A nanobody against a YafQ family toxin

The target was a bacterial YafQ family toxin from a type II toxin-antitoxin system.

Target sequence: MFEVKYTTRFKKDYKLLKKRGCDMNKLLDVIDVLREGRELPPQYKDHPLRGDYEGHRDCHIEPDWILIYYKNENTLVLSLTRTGTHSDVF

Starting nanobody: QVQLVESGGGLVQAGGSLRLSCAASGYTSSIDTMGWFRQAPGKEREGVAAMLIYLDDTLYADSVKGRFTISRDKGKNTVYLQMDSLKPEDTATYYCAASYSPLRFRKWDHWGQGTQVTVSS

Residues are numbered sequentially along each chain, without an antibody numbering scheme. All structures and effects described here came from computational prediction, and none was measured.

The starting design lay across a largely helical face of the toxin. In CDR1, Asp32 hydrogen bonded to target Tyr6. In CDR2, Leu52 rested on target Leu28, Tyr54 on Tyr6, and Leu55 on Tyr6, Phe10 and Tyr14, while Asp57 engaged Tyr14 and Lys18. CDR3 followed the target helix running from Asn25 to Arg35, where binder Arg104 and Arg106 formed salt bridges with Asp29 and Asp32, respectively. Each mutant was made from and compared with the reference, the best design up to that point.

The first mutant combined D32Q, Y54G and P102A, and its predicted affinity was higher. Binder Gln32 kept the hydrogen bond to target Tyr6 and added packing on Val4. Gly54 gave up the aromatic contact with Tyr6. Ala102 stayed against target Leu28 and made a backbone hydrogen bond to target Asp32, possibly using the amide hydrogen that proline lacks. No substitution could be credited alone, and all three were carried forward.

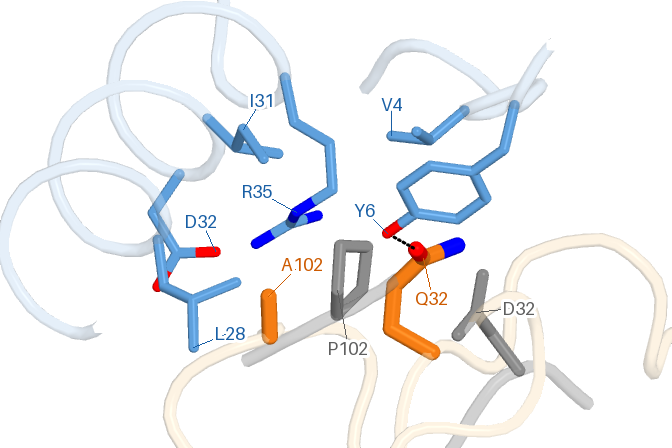
P102A and D32Q near target Val4, Tyr6, Leu28 and Asp32, with old side chains in gray, new ones in orange and target residues in blue. Dashes in these pictures mark polar contacts in a single prediction; the discussion ignores those that don't recur across predictions.

Q32N left computed binding about the same. Shorter by a methylene, the binder's asparagine lost the hydrogen bond to target Tyr6 and only grazed Val4, Tyr6 and Arg35. The glutamine's contacts apparently offered little net advantage. The reference retained Gln32.

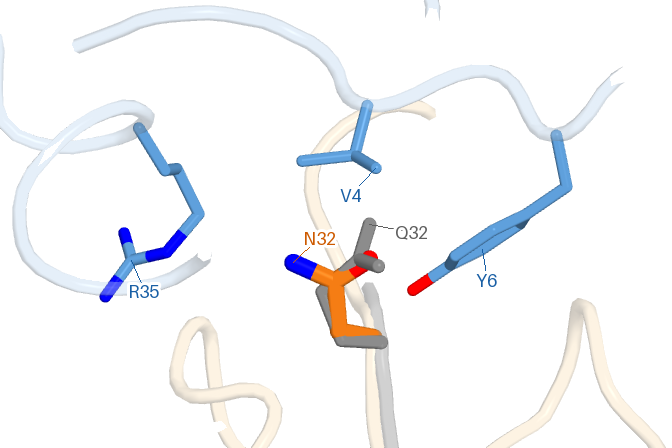
Q32N beside target Val4, Tyr6 and Arg35.

With L55S, S101T and A102L together, the modelled interaction got much weaker, and the nanobody could not be placed reliably. In the reference, binder Leu55 lay against target Tyr6, Phe10, Lys11 and Tyr14, while Ser101 and the Ala102 backbone bonded to target Asp32. Serine may have left the aromatic patch uncovered, or the larger CDR3 residues may have crowded the helix. None was kept.

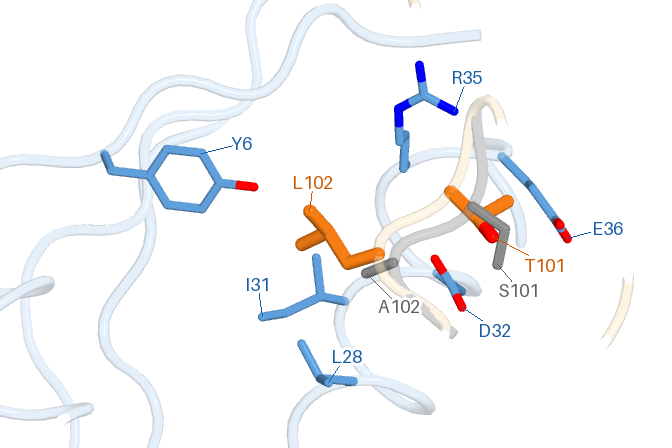
A102L and S101T with target Leu28, Ile31, Asp32 and Arg35.

D57E was expected to hurt. The binder's glutamate preserved the hydrogen bond to target Tyr14 and the salt bridge with Lys18, but no longer packed on Tyr14, and binder Leu55 lost touch with Lys11. Since the charge was unchanged, the shorter aspartate probably allowed a closer fit. Asp57 stayed.

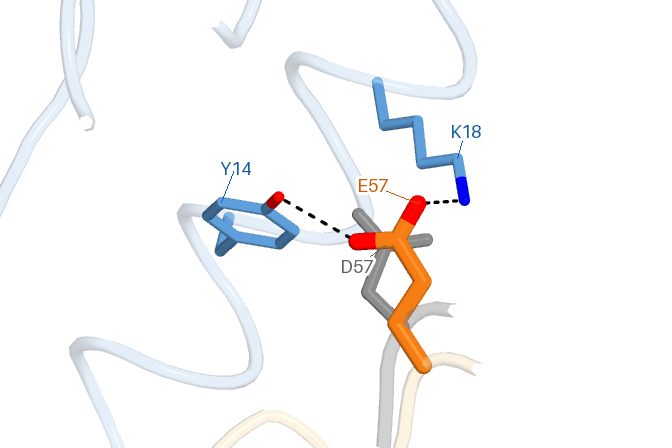
D57E facing target Tyr14 and Lys18.

Computed binding fell sharply for L55E, T58R and L103P, which yielded no dependable binding arrangement and were discarded. Binder Leu55 had covered the aromatic patch, Thr58 had brushed target Lys18, and Leu103 had rested on Asn25, Leu28 and Asp29. A carboxylate among aromatic rings, an arginine near a lysine and a proline constraining CDR3 were all plausible liabilities.

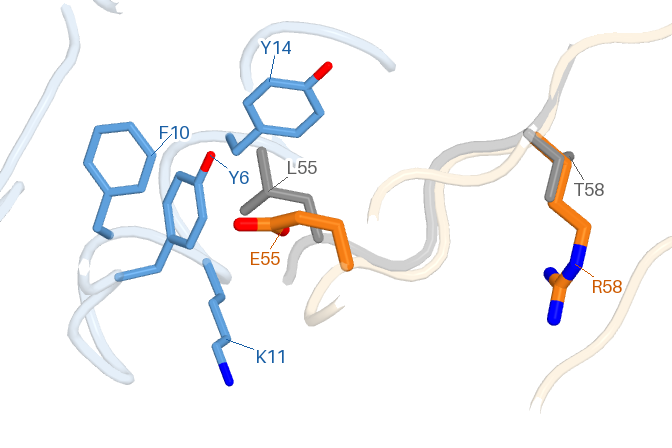
L55E and T58R, laid onto the earlier design's pose, with target Tyr6, Phe10, Lys11 and Tyr14.

L103N raised the predicted affinity. Binder Leu103 had packed on target Asn25, Leu28 and Asp29, a largely polar surface. Asparagine kept the Asn25 contact and hydrogen bonded to Asp29, suggesting that an amide suited this carboxylate better than a hydrocarbon did. Elsewhere, binder Gln32 exchanged its bond to target Tyr6 for packing on Arg35. This mutant became the reference.

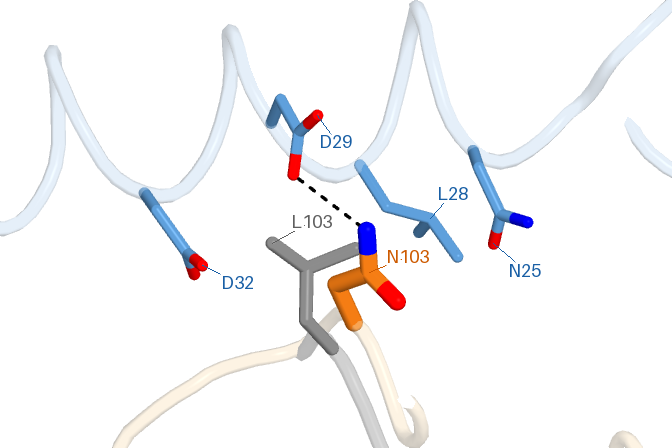
L103N among target Asn25, Leu28, Asp29 and Asp32.

The combination of L52M, N103R and R106Y was expected to hurt badly. Binder Met52 still met target Leu28, and Arg103 formed a salt bridge with Asp29. However, Tyr106 lost the bridge that Arg106 had been making to that same aspartate and found no stable partner. Binder Arg104 also came close to the like charge of target Lys18. Rearranging the loop's positive charges may have been costly, although the substitutions were not separated. The reference stood.

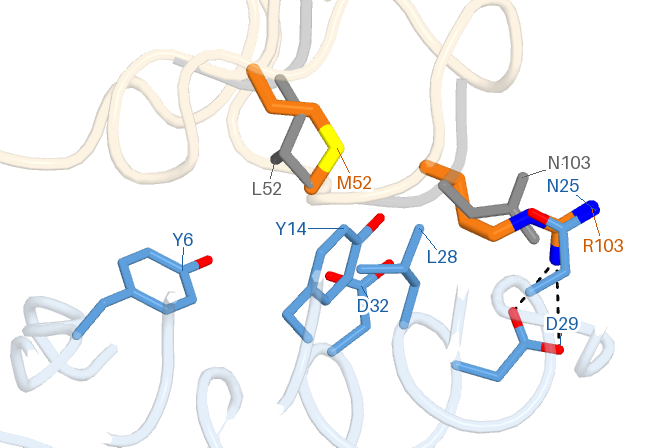
N103R and L52M with target Tyr14, Asn25, Leu28 and Asp29.

Q32N was then made in the reference containing Asn103, and computed binding went up. Binder Gln32 had been packing on target Arg35, whereas asparagine only skimmed Val4 and Arg35. Binder Asn103 also lost its packing on Asn25, so the contacts did not explain the gain. The difference from the earlier result may have arisen because glutamine no longer had a Tyr6 hydrogen bond to lose. Asn32 was adopted.

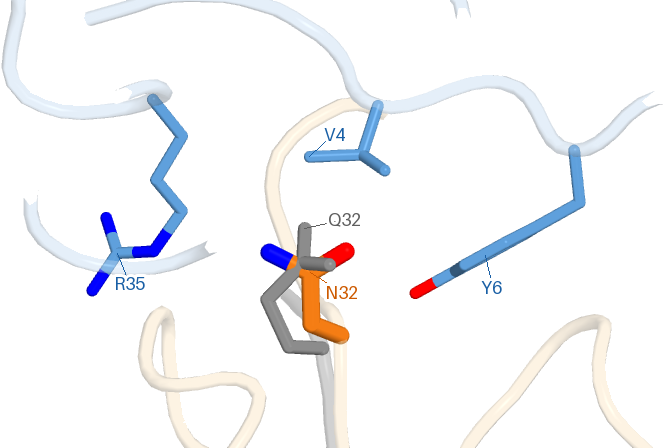
Q32N in the Asn103 background, near target Val4, Tyr6 and Arg35.

Predicted affinity was lower with L52V, Y100S and S101T. Binder Val52 scarcely reached target Leu28, on which leucine had packed, and Thr101 lay against target Asp32 without serine's hydrogen bond. Ser100 preserved the backbone bond to Arg35. Although binder Asn103 gained a backbone bond to target Asp32, Leu55 lost its Lys11 contact. Poorer coverage of Leu28 was one possible cause, and the set was dropped.

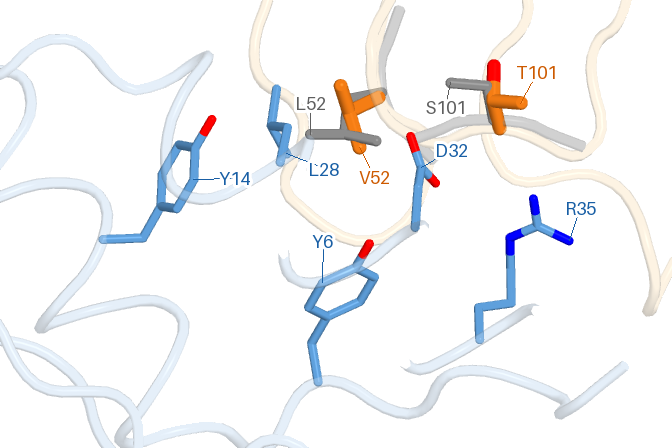
S101T and L52V with target Tyr6, Leu28, Asp32 and Arg35.

L55W with F105Y made the modelled interaction far weaker. Binder Trp55 kept the leucine's partners and extended to target Ile31 and Leu80, while Tyr105 packed on Asn25 as phenylalanine had. Binder Gly54 and Thr58 even gained backbone bonds to target Tyr6 and Lys18. These added contacts did not account for the loss, though the large indole may have been hard to accommodate. Neither substitution was retained.

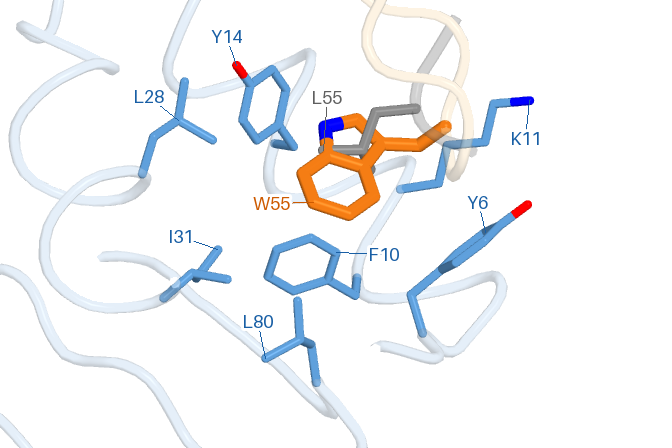
L55W amid target Tyr6, Phe10, Tyr14, Ile31 and Leu80.

S30L with F105L was expected to help. Binder Ser30 had hardly reached target Met1, but leucine packed on both Met1 and Glu3, and binder Tyr100 also settled against Met1. Leu105 largely withdrew from target Asn25. The added nonpolar contact at the toxin's amino terminus was a plausible source of the gain, though it was not tested alone. Both substitutions entered the reference.

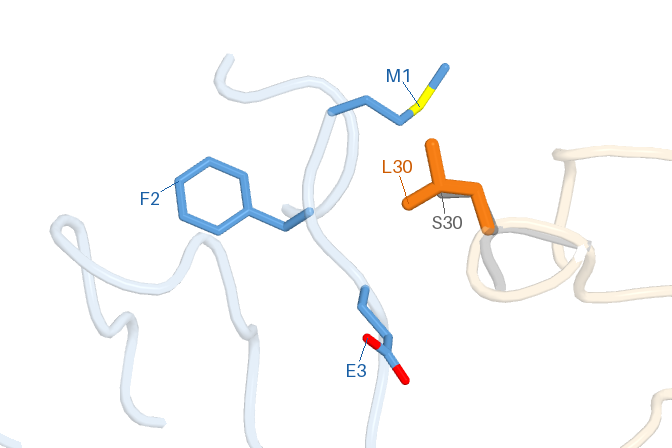
S30L next to target Met1, Phe2 and Glu3.

N103H made no appreciable difference to predicted affinity. The binder's histidine packed on target Asn25 in place of the asparagine's hydrogen bond to Asp29. That particular bond thus seemed dispensable when another polar side chain made an alternative contact. Asn103 remained.

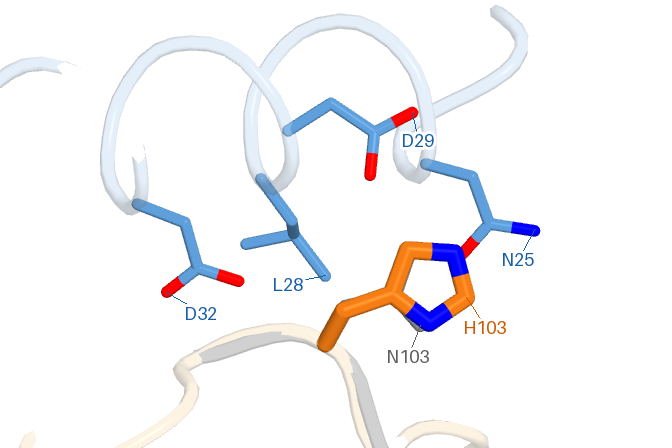
N103H with target Asn25, Leu28, Asp29 and Asp32.

Computed binding went down with T58R and N103V. Binder Arg58, like threonine, only brushed target Lys18. Val103 packed on Leu28 and Asp29 but could not hydrogen bond through its side chain, and a new salt bridge from binder Arg106 to target Asp32 did not offset the changes. The result fitted a preference for polarity at binder position 103, although Arg58 may have contributed. The mutant was set aside.

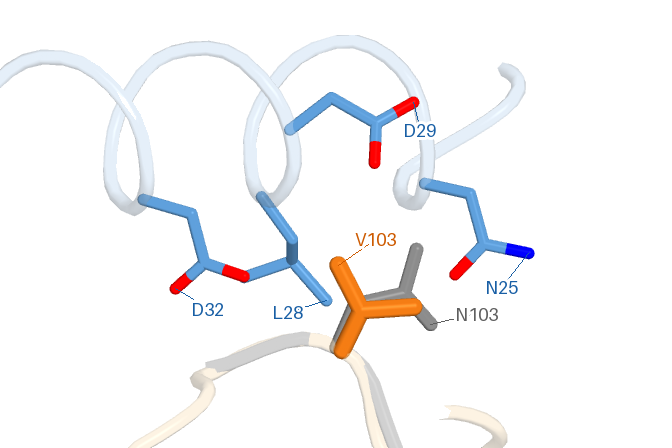
N103V against target Asn25, Leu28, Asp29 and Asp32.

The modelled interaction was essentially unchanged by L55V and S101T. Binder Val55 held on to target Tyr6, Phe10 and Tyr14 while losing Lys11, and binder Leu52 gained contact with Tyr14. Thr101 lost the hydrogen bond to target Asp32, which received a backbone bond from binder Asn103. Neighbors thus appeared able to compensate for these conservative substitutions. The reference was left as it was.

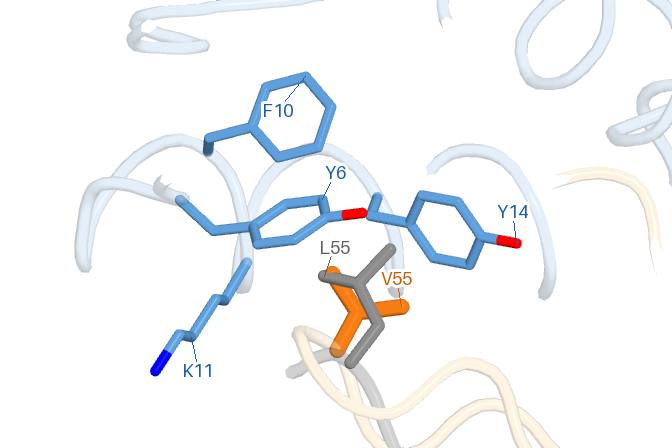
L55V with target Tyr6, Phe10, Lys11 and Tyr14.

For T33V, L52I and W108Y, the modelled interaction got stronger. Binder Ile52 packed on target Leu28 as leucine had, and positions 33 and 108 made no lasting target contact before or after. Binder Asn32 now packed on target Val4, and Asn103 took over the Leu28 contact from Ala102. The benefit may have been indirect, through a resettling of the loops. All three were carried forward.

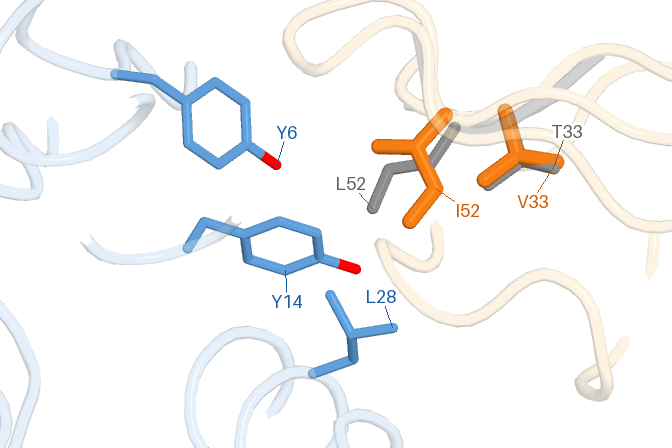
L52I and T33V with target Tyr6, Tyr14 and Leu28.

L55E alone lowered the predicted affinity greatly. The binder's glutamate touched target Tyr6 and Lys11 but abandoned Phe10 and Tyr14, and binder Asn32 lost its packing on Val4. A carboxylate is costly to strip of water and covers aromatic rings poorly, which probably explained the loss despite the nearby lysine. Leu55 was kept.

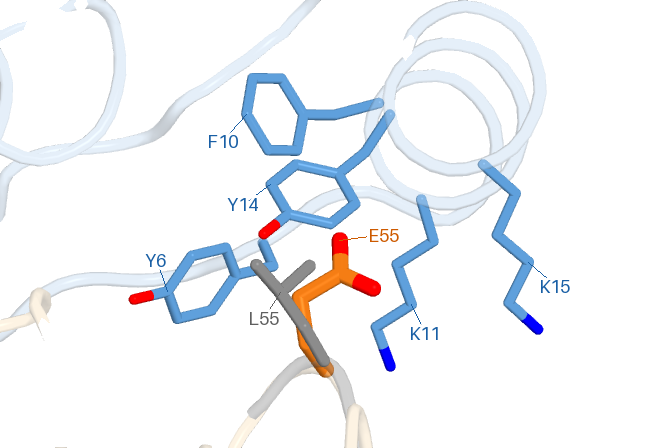
L55E near target Tyr6, Phe10, Lys11, Tyr14 and Lys15.

S101Y sent computed binding down. The binder's tyrosine packed on target Asp32 and Glu36 and hydrogen bonded to Glu36, replacing serine's bond to Asp32. Contacts shifted more widely: binder Ala102 moved from target Ile31 to Leu28, Asn103 left Leu28, Asn32 traded Val4 for a bond to Tyr6, and the Leu30 backbone bonded to Arg35. The bulky ring may have unsettled a better arrangement. Ser101 stayed.

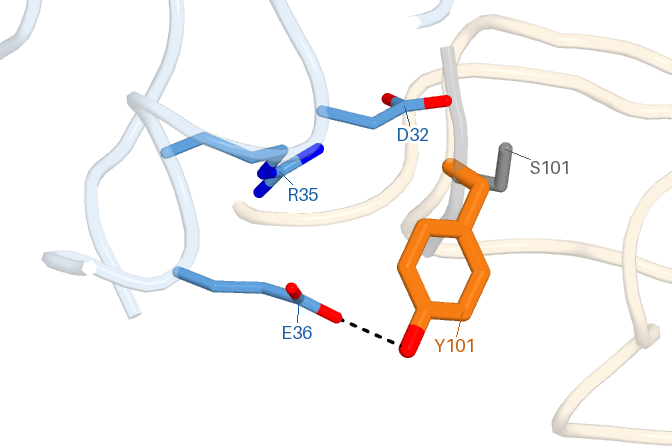
S101Y beside target Asp32, Arg35 and Glu36.

The best design overall was the reference established by T33V, L52I and W108Y, which also carried S30L, D32N, Y54G, P102A, L103N and F105L. Its predicted affinity was far higher than that of the starting design, and its interface was modelled with confidence.

Final nanobody: QVQLVESGGGLVQAGGSLRLSCAASGYTSLINVMGWFRQAPGKEREGVAAMIIGLDDTLYADSVKGRFTISRDKGKNTVYLQMDSLKPEDTATYYCAASYSANRLRKYDHWGQGTQVTVSS

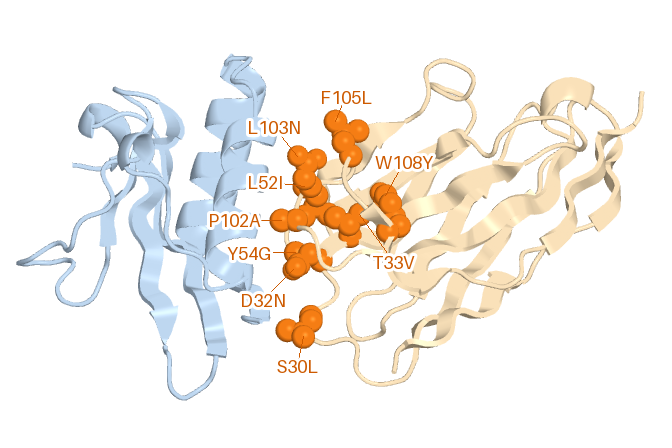
The whole final complex, with the target in pale blue, the binder in pale orange and side chains that differ from the start as orange spheres.

Taken together, the predictions favored a medium-sized aliphatic residue at binder position 55, covering target Tyr6, Phe10 and Tyr14. Leucine served, and valine was tolerated in combination. Glutamate was strongly disfavored, and serine and tryptophan appeared only in mutants with much weaker computed binding. Nearby, aspartate was preferred to glutamate at binder position 57 for engaging target Tyr14 and Lys18, and isoleucine or leucine at position 52 covered Leu28.

Along the acidic helix, the predictions favored small residues at binder positions 101 and 102, with serine and the alanine backbone bonding to target Asp32, and disfavored tyrosine at 101. A polar residue, asparagine or histidine, suited position 103. Binder Arg106 paired with target Asp29, and the Tyr100 backbone held Arg35. At the toxin's amino terminus, the favored design placed Leu30 on target Met1 and Glu3 and a compact Asn32 on Val4. The main things to avoid were negative charge on the aromatic patch and bulk added merely to reach more of the target.